Biochemist: The target is a putative capsid protein from an unclassified virus, possibly just one domain of it. Where does the minibinder sit?

Target: MPRYYKYKRYYRRMYPKKRWASNIFTENNIVTVLASQKDAFASTTICANSPQTDVPTPVIVKFGRCKVKGDVRTDLDNGNNFVSATMYLAYVPEGYPIADLPKLHPEYIIGWTQISLDSGNTFSFSSPLKRNLNSGDKIMMLFYVSATNTAQYVRAFNFYYTVQYWTTSA

Starting binder: GFEVREFRVNGRRFSLVLMGALTEEDIRYLERRIERIEREDPDDPEAREAMQVLRDFIELGKRRQ

Co-folded model of the target and the binder:
């Protein structure tokens, strides 16, 4: 009995753990709500697996944990009509339109947060959800800004944030 | 739908959405943005592209009237 109760631990030590690469960047995205509008939309690519058309076995990129931290500031003195921002972390298959993605494909949302703004508001959220990125697939951050009313002047909202995420070859 | 335009200048990303006709206030804001970019970064190829994106966006908005 003593010999075979130990081999499971021994097998786990024979093979090295899969190595995850950490990636981090800071972005400054100014989202503009025009004078006659209440709403605006923006997007940023977090991670992309470039299209692989000439390979017999395309590489799959595994997207793992992701962290986002930042704030939203108005670029104009008259930003007090800004009510909310909803931010999505989304899986976007190659060629899919992104404008209504959360409504049409809620299963592609791997993380989200919503903030209500007066001024200088901060946000922090993370996603533990993993996704395999096939050739041409992306992970994107989607920004939806909504104000209570039109302002008769242009409003600019400066999203300043840092993204950290982990990837590995699948 | 709507038209989205994006550009980058001085390490900042700008996002614009056209949902209807541009007002005079919108046009003034966009023109002031062009003037600021030209004044601050006149020889930067990224800045020249940003100004062209803004000019094209203004023309697109004018045609919707």
């Amino acid at each position: 009995m003593p010999r075979y109760y130990k081999y499971k631990r021994y097998y786990r030590r024979m093979y090295p753990k899969k190595r995850w690469a950490s990636n981090i960047f800071t972005e400054n995205n100014i989202v503009t709500v025009l004078a006659s509008q209440k709403d605006a939309f923006a997007s940023t690519t977090i991670c992309a697996n470039s299209p692989q058309t000439d390979v017999p076995t395309p590489v799959i990129v595994k997207f793992g944990r992701c962290k986002v931290k930042g704030d939203v500031r108005t670029d104009l003195d008259n930003g007090n009509n800004f009510v909310s921002a909803t931010m999505y972390l989304a899986y976007v298959p190659e060629g899919y339109p992104i404008a209504d993605l959360p409504k049409l494909h809620p299963e592609y949302i791997i993380g989200w947060t919503q903030i209500s703004l007066d001024s200088g508001n901060t946000f922090s959220f993370s996603s533990p959800l993993k996704r395999n990125l096939n050739s041409g697939d992306k992970i994107m951050m989607l920004f939806y800004v909504s104000a209570t009313n039109t302002a008769q002047y242009v409003r600019a909202f400066n999203f300043y944030y840092t993204v950290q995420y982990w990837t590995t070859s699948a | 739908g709507f038209e989205v335009r994006e550009f980058r200048v001085n390490g900042r990303r700008f996002s614009l959405v056209l949902m209807g006709a541009l007002t005079e206030e919108d046009i003034r804001y966009l023109e002031r943005r062009i003037e600021r970019i030209e004044r601050e970064d006149p020889d930067d190829p990224e800045a020249r592209e940003a100004m062209q994106v803004l000019r094209d966006f203004i023309e697109l908005g004018k045609r919707r009237q």

Structural biologist: Along an exposed strand and its neighbouring loops. The binder's second strand pairs with the target's Asn28, Ile30 and Thr32, while its first helix meets the target's Leu34, Ala35 and Val154. All structures and binding effects here are computed, plausible but unmeasured.

Biochemist: Each step starts from the baseline, the best design so far. What do E6Q and D26E do?

Structural biologist: The pair ranks far lower, with no reliable binding pose. In the baseline, binder Glu6 only grazes target Ser43, while binder Asp26 lies against target Leu34 and hydrogen-bonds to the Ala35 backbone. A longer acid may fit that loop poorly, but the changes aren't separated.

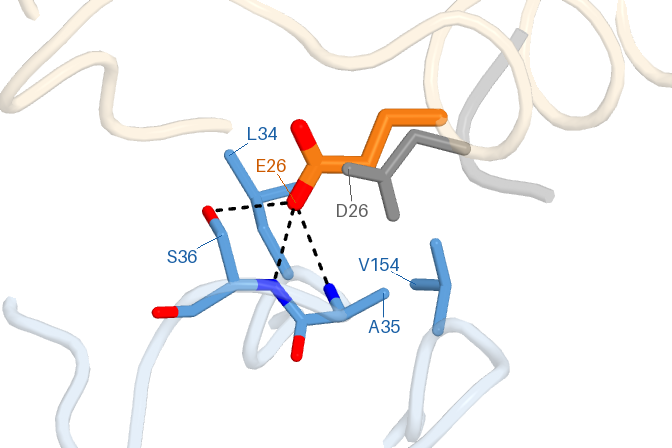
D26E near target Leu34, Ala35, Ser36 and Val154, with the old side chain gray, the new one orange and target residues blue. Each close-up shows one of several predicted models, with close polar atoms joined by dashes; only those that persist from model to model count as bonds in the text.

Biochemist: And R8Q with R13E, on the binder's strands?

Structural biologist: They are expected to reduce affinity sharply, and the placement becomes uncertain. Gln cannot keep binder Arg8's salt bridge to target Glu27. The other change reverses the charge at binder Arg13, which pairs with target Asn28 and Ile30 through its backbone. Either could matter.

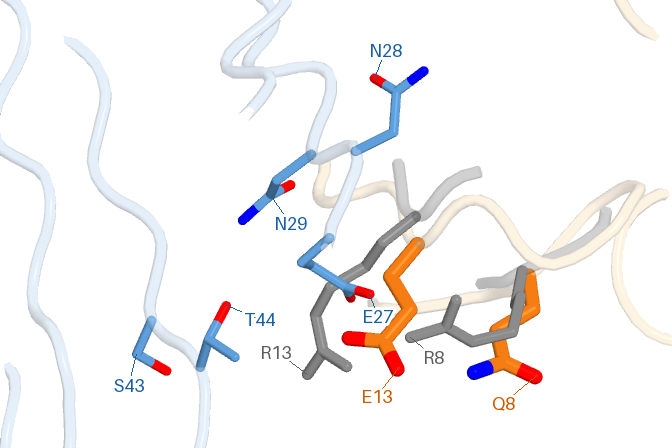
R8Q and R13E overlaid on the baseline pose, near target Glu27, Asn28 and Asn29.

Biochemist: What about R12H and Y29I?

Structural biologist: Far lower, again without a dependable pose. Binder Arg12 rests on target Asn28 and Ile30, and binder Tyr29 on target Val154. Both replacements are shorter and may not reach.

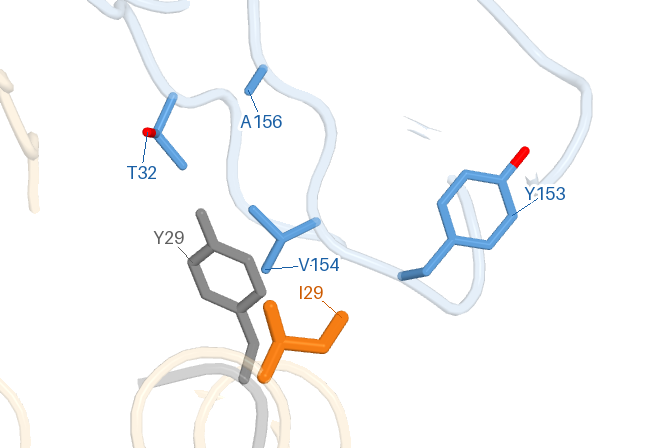
Y29I near target Thr32, Tyr153 and Val154.

Biochemist: How do E6V and L22N fare?

Structural biologist: A large drop in predicted affinity, with no convincing pose. Binder Glu6 and Leu22 only brush target Ser43 and Leu34, so the contacts don't explain it.

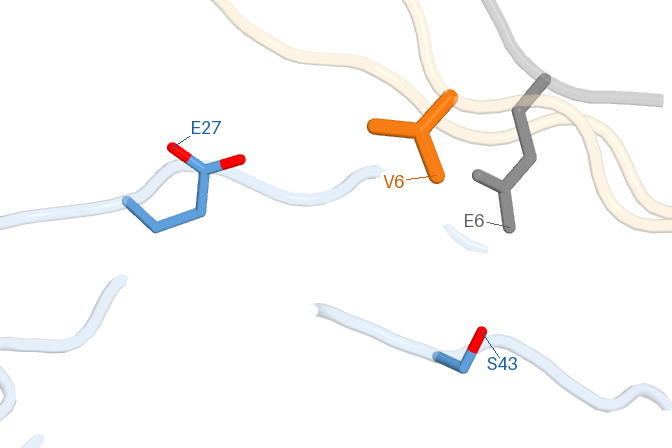
E6V overlaid on the baseline pose, near target Glu27 and Ser43.

Biochemist: S15Y and V17F put aromatic rings on the second strand. What happens?

Structural biologist: The ranking hardly moves, so the baseline stays. Binder Tyr15 gives up serine's hydrogen bond to target Asn29 but bonds to Ser43 and Thr44. Binder Phe17 keeps valine's contact with target Phe41 and adds Ala40 and a backbone bond to Gln37. Binder Met19 loses its packing against target Gln37 and Asp39, so gains and losses may cancel.

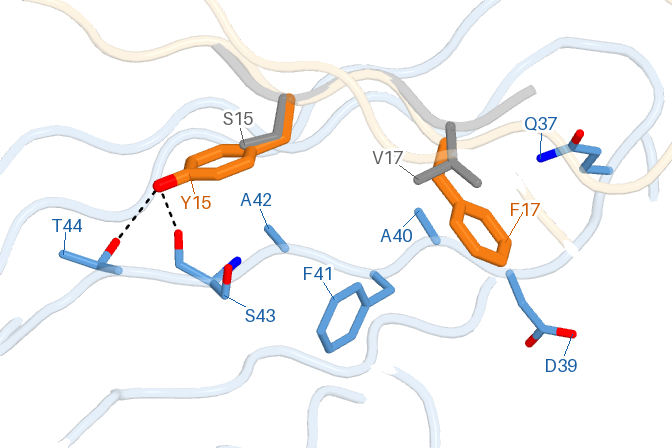
S15Y and V17F near target Gln37 and Asp39 through Thr44.

Biochemist: And E25W with D26I, in the first helix?

Structural biologist: That design ranks much lower and cannot be placed with confidence. Binder Glu25 and Asp26 both meet target Ala35. Ile has no polar side chain to accept the backbone's hydrogen bond, and Trp adds bulk, so either might be responsible.

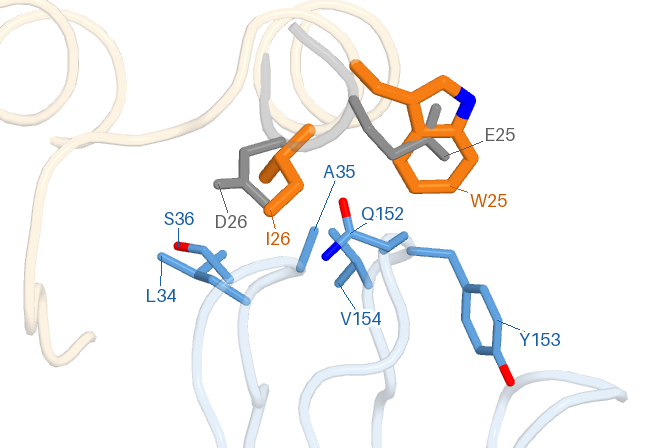
E25W and D26I overlaid on the baseline pose, near target Leu34, Ala35 and Gln152.

Biochemist: What of R8M and E25D?

Structural biologist: They are expected to reduce affinity. Uncharged binder Met8 loses the salt bridge to target Glu27 and finds no stable partner. The shorter binder Asp25 leaves target Ala35 and just skims Gln152.

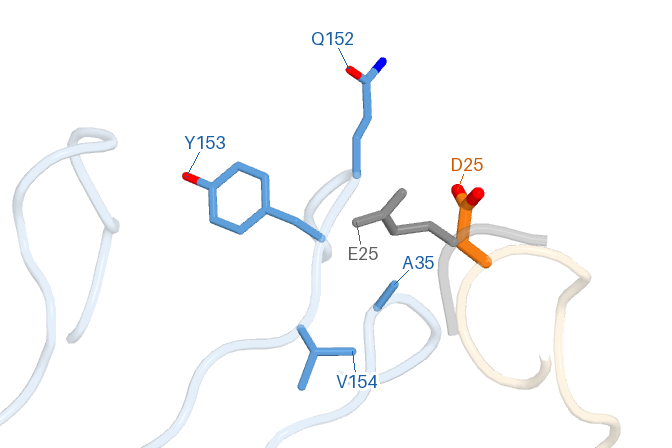
E25D near target Ala35, Gln152 and Tyr153.

Biochemist: Suppose R12H is paired with D26E.

Structural biologist: It ranks far lower, with no trustworthy pose. This alters both binder Arg12, against target Asn28 and Ile30, and binder Asp26, against target Leu34 and Ala35. Neither change has been seen alone, so the cause stays open.

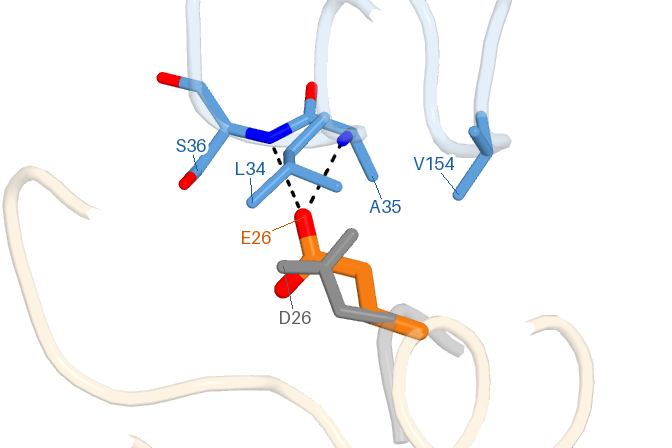
D26E near target Leu34, Ala35 and Ser36.

Biochemist: How about F14Y and T23N?

Structural biologist: These are expected to enhance affinity, and both enter the baseline. Binder Tyr14 covers target Ile30 as Phe did, and Asn23, in a binder loop, lightly touches target Ala35 and Ser36 as Thr did. Binder Val17, though, gains a backbone bond to target Gln37 and contact with Ala40. The binder may settle better, but neither change can take sole credit.

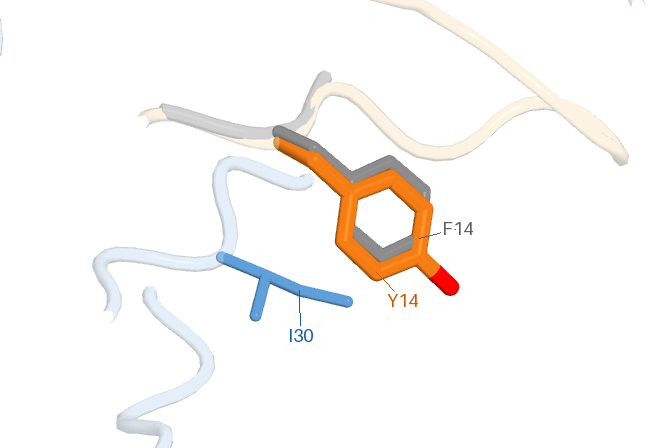
F14Y beside target Ile30.

Biochemist: What comes of E25G and Y29H?

Structural biologist: They rank lower. Binder Glu25 now lies against target Ala35 and Tyr153, and Gly loses both; it also tends to weaken helices. Binder His29 still reaches target Val154, but binder Arg13 loses its backbone pairing with target Asn28.

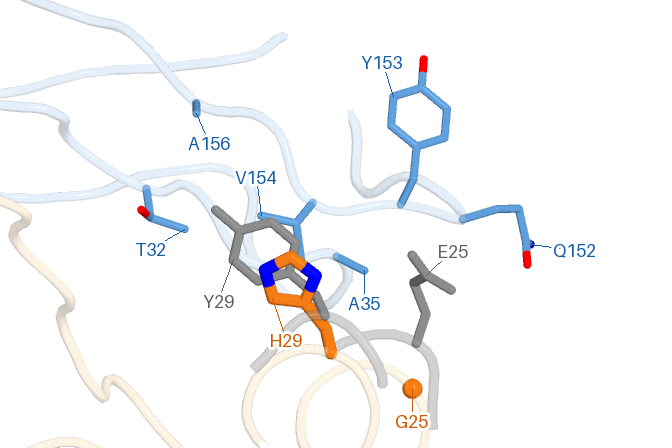
E25G and Y29H near target Ala35, Tyr153 and Val154.

Biochemist: And E25D alone?

Structural biologist: It is expected to reduce affinity greatly. Binder Asp25 trades target Ala35 and Tyr153 for Gln152, and binder Arg12 comes off target Ile30. The charge is unchanged, which points to the shorter reach or to aspartate's poorer fit in a helix.

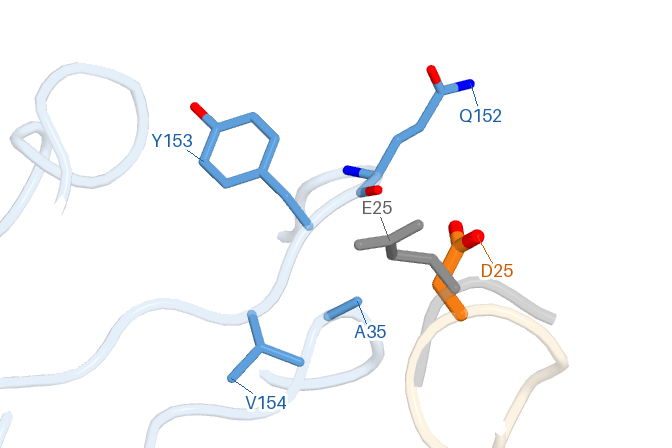
E25D near target Ala35, Gln152, Tyr153 and Val154.

Biochemist: What does V17T do?

Structural biologist: It ranks far higher and joins the baseline. Binder Thr17 keeps valine's backbone bond to target Gln37 and its contact with Ala40, and adds a hydrogen bond to the Phe41 backbone. Thr is shaped much like Val and suits a strand, so the gain probably comes from a hydroxyl meeting a polar backbone group without upsetting the fit.

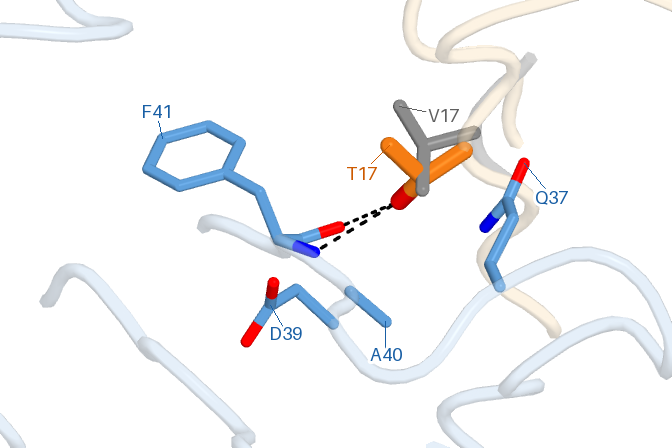
V17T near target Gln37, Asp39, Ala40 and Phe41.

Biochemist: And E38R, further along the first helix?

Structural biologist: Predicted affinity is essentially unchanged, and it isn't kept. Neither Glu nor Arg at this binder position makes lasting contact with the target, which is presumably why the charge reversal is tolerated.

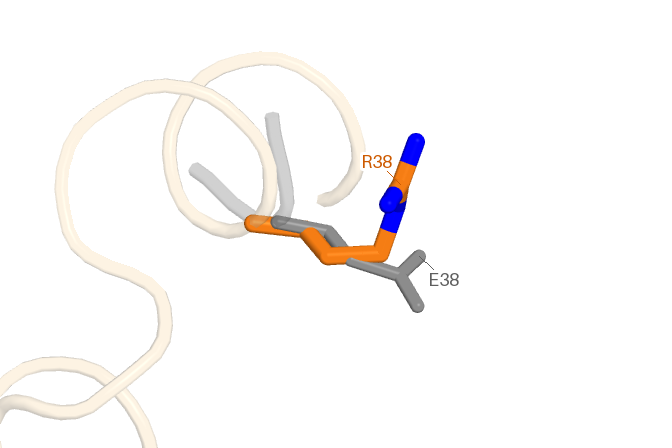
E38R, with no target residue close enough to draw.

Biochemist: How does E25F fare?

Structural biologist: It ranks about level, so Glu stays. Binder Phe25 moves from target Ala35 to Gln152, and binder Ser15 gains a backbone bond to target Thr32. Asp made a similar move, so the partner alone can't explain the outcomes. The charge seems dispensable here, and size or helix fit may matter more.

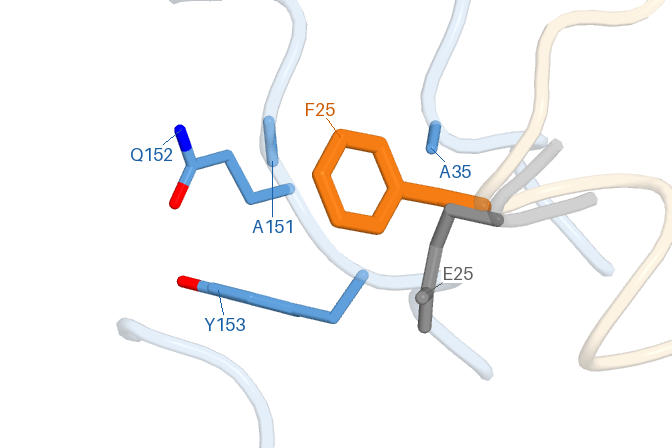
E25F near target Ala35, Gln152 and Tyr153.

Biochemist: What about D26E by itself?

Structural biologist: It ranks lower. Binder Glu26 keeps aspartate's contacts with target Leu34, Ala35 and Ser36, hydrogen bonds included. However, binder Asn23 loses target Ser36 and binder Glu25 loses target Ala35. The extra methylene may hold these neighbours away from the loop.

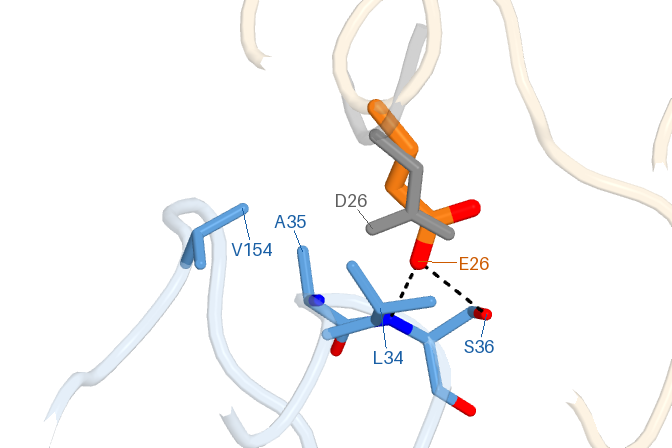
D26E near target Leu34, Ala35, Ser36 and Val154.

Biochemist: And N23K?

Structural biologist: The change is expected to reduce affinity. Binder Lys23 still touches target Ser36, but binder Asp26 loses its hydrogen bonds to that serine's backbone and side chain, and binder Glu25 leaves target Ala35. A long, positive side chain may disturb this polar cluster.

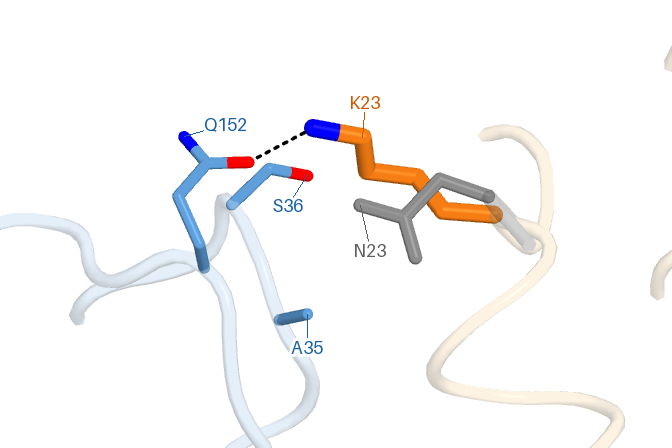
N23K near target Ala35, Ser36 and Gln152.

Biochemist: What do L16I and N23V give?

Structural biologist: Much the same ranking, so neither is kept. Binder Ile16 retains target Thr32 and adds Leu34. Binder Val23 stays against target Ser36, while binder Asp26 loses its bond to that serine's backbone but keeps the one to its side chain. These effects may offset each other.

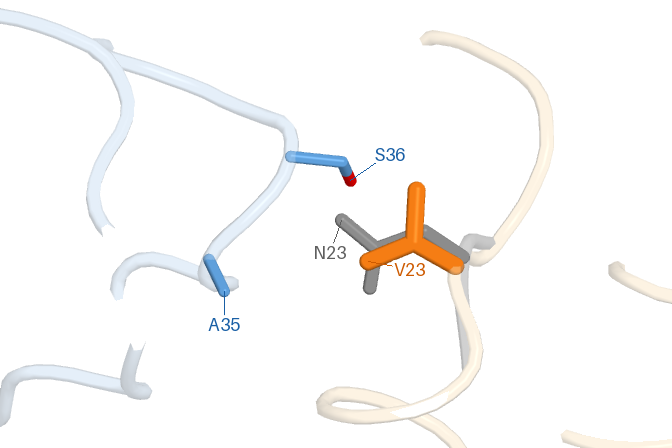
N23V near target Ala35 and Ser36.

Biochemist: Which design is best overall?

Structural biologist: The one carrying F14Y, V17T and T23N. It ranks far higher than the start, and its interface is predicted with confidence.

Final binder: GFEVREFRVNGRRYSLTLMGALNEEDIRYLERRIERIEREDPDDPEAREAMQVLRDFIELGKRRQ

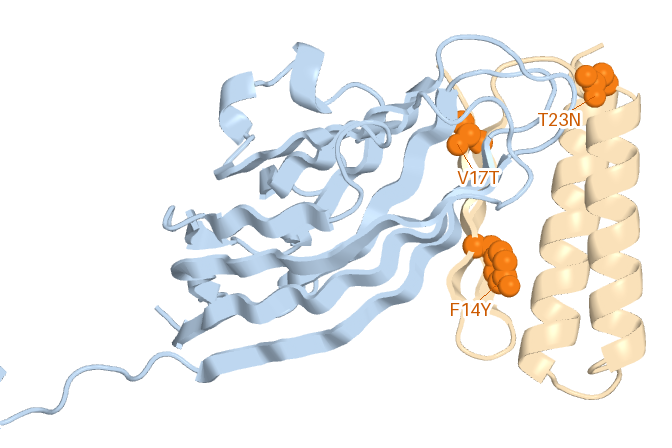
The final complex, with the target pale blue, the binder pale orange and the changed side chains as orange spheres.

Biochemist: So what does this target want from a binder?

Structural biologist: The predictions favor a strand that pairs with target Ile30 and Thr32 through binder Arg13 and Ser15, with an aromatic residue at binder position 14 over target Ile30. The clearest gain is a small hydroxyl side chain, Thr, at binder position 17, bonding to the target's Phe41 backbone. Hydrophobic support comes from binder Phe2 and Val4 on target Phe41, binder Tyr29 on target Val154, and binder Phe57 on target Leu34.

Facing the target's Leu34 to Ser36 loop, they favor a short acid, Asp, at binder position 26, a compact residue such as Asn at 23, and a longer one such as Glu or Phe at 25. They argue against Glu at 26, Lys at 23, Asp at 25 and probably Gly there too. Replacing binder Glu6, Arg8, Arg12, Arg13, Leu22 or Tyr29 also ranks lower, but only paired changes test those positions, so that warning is less certain.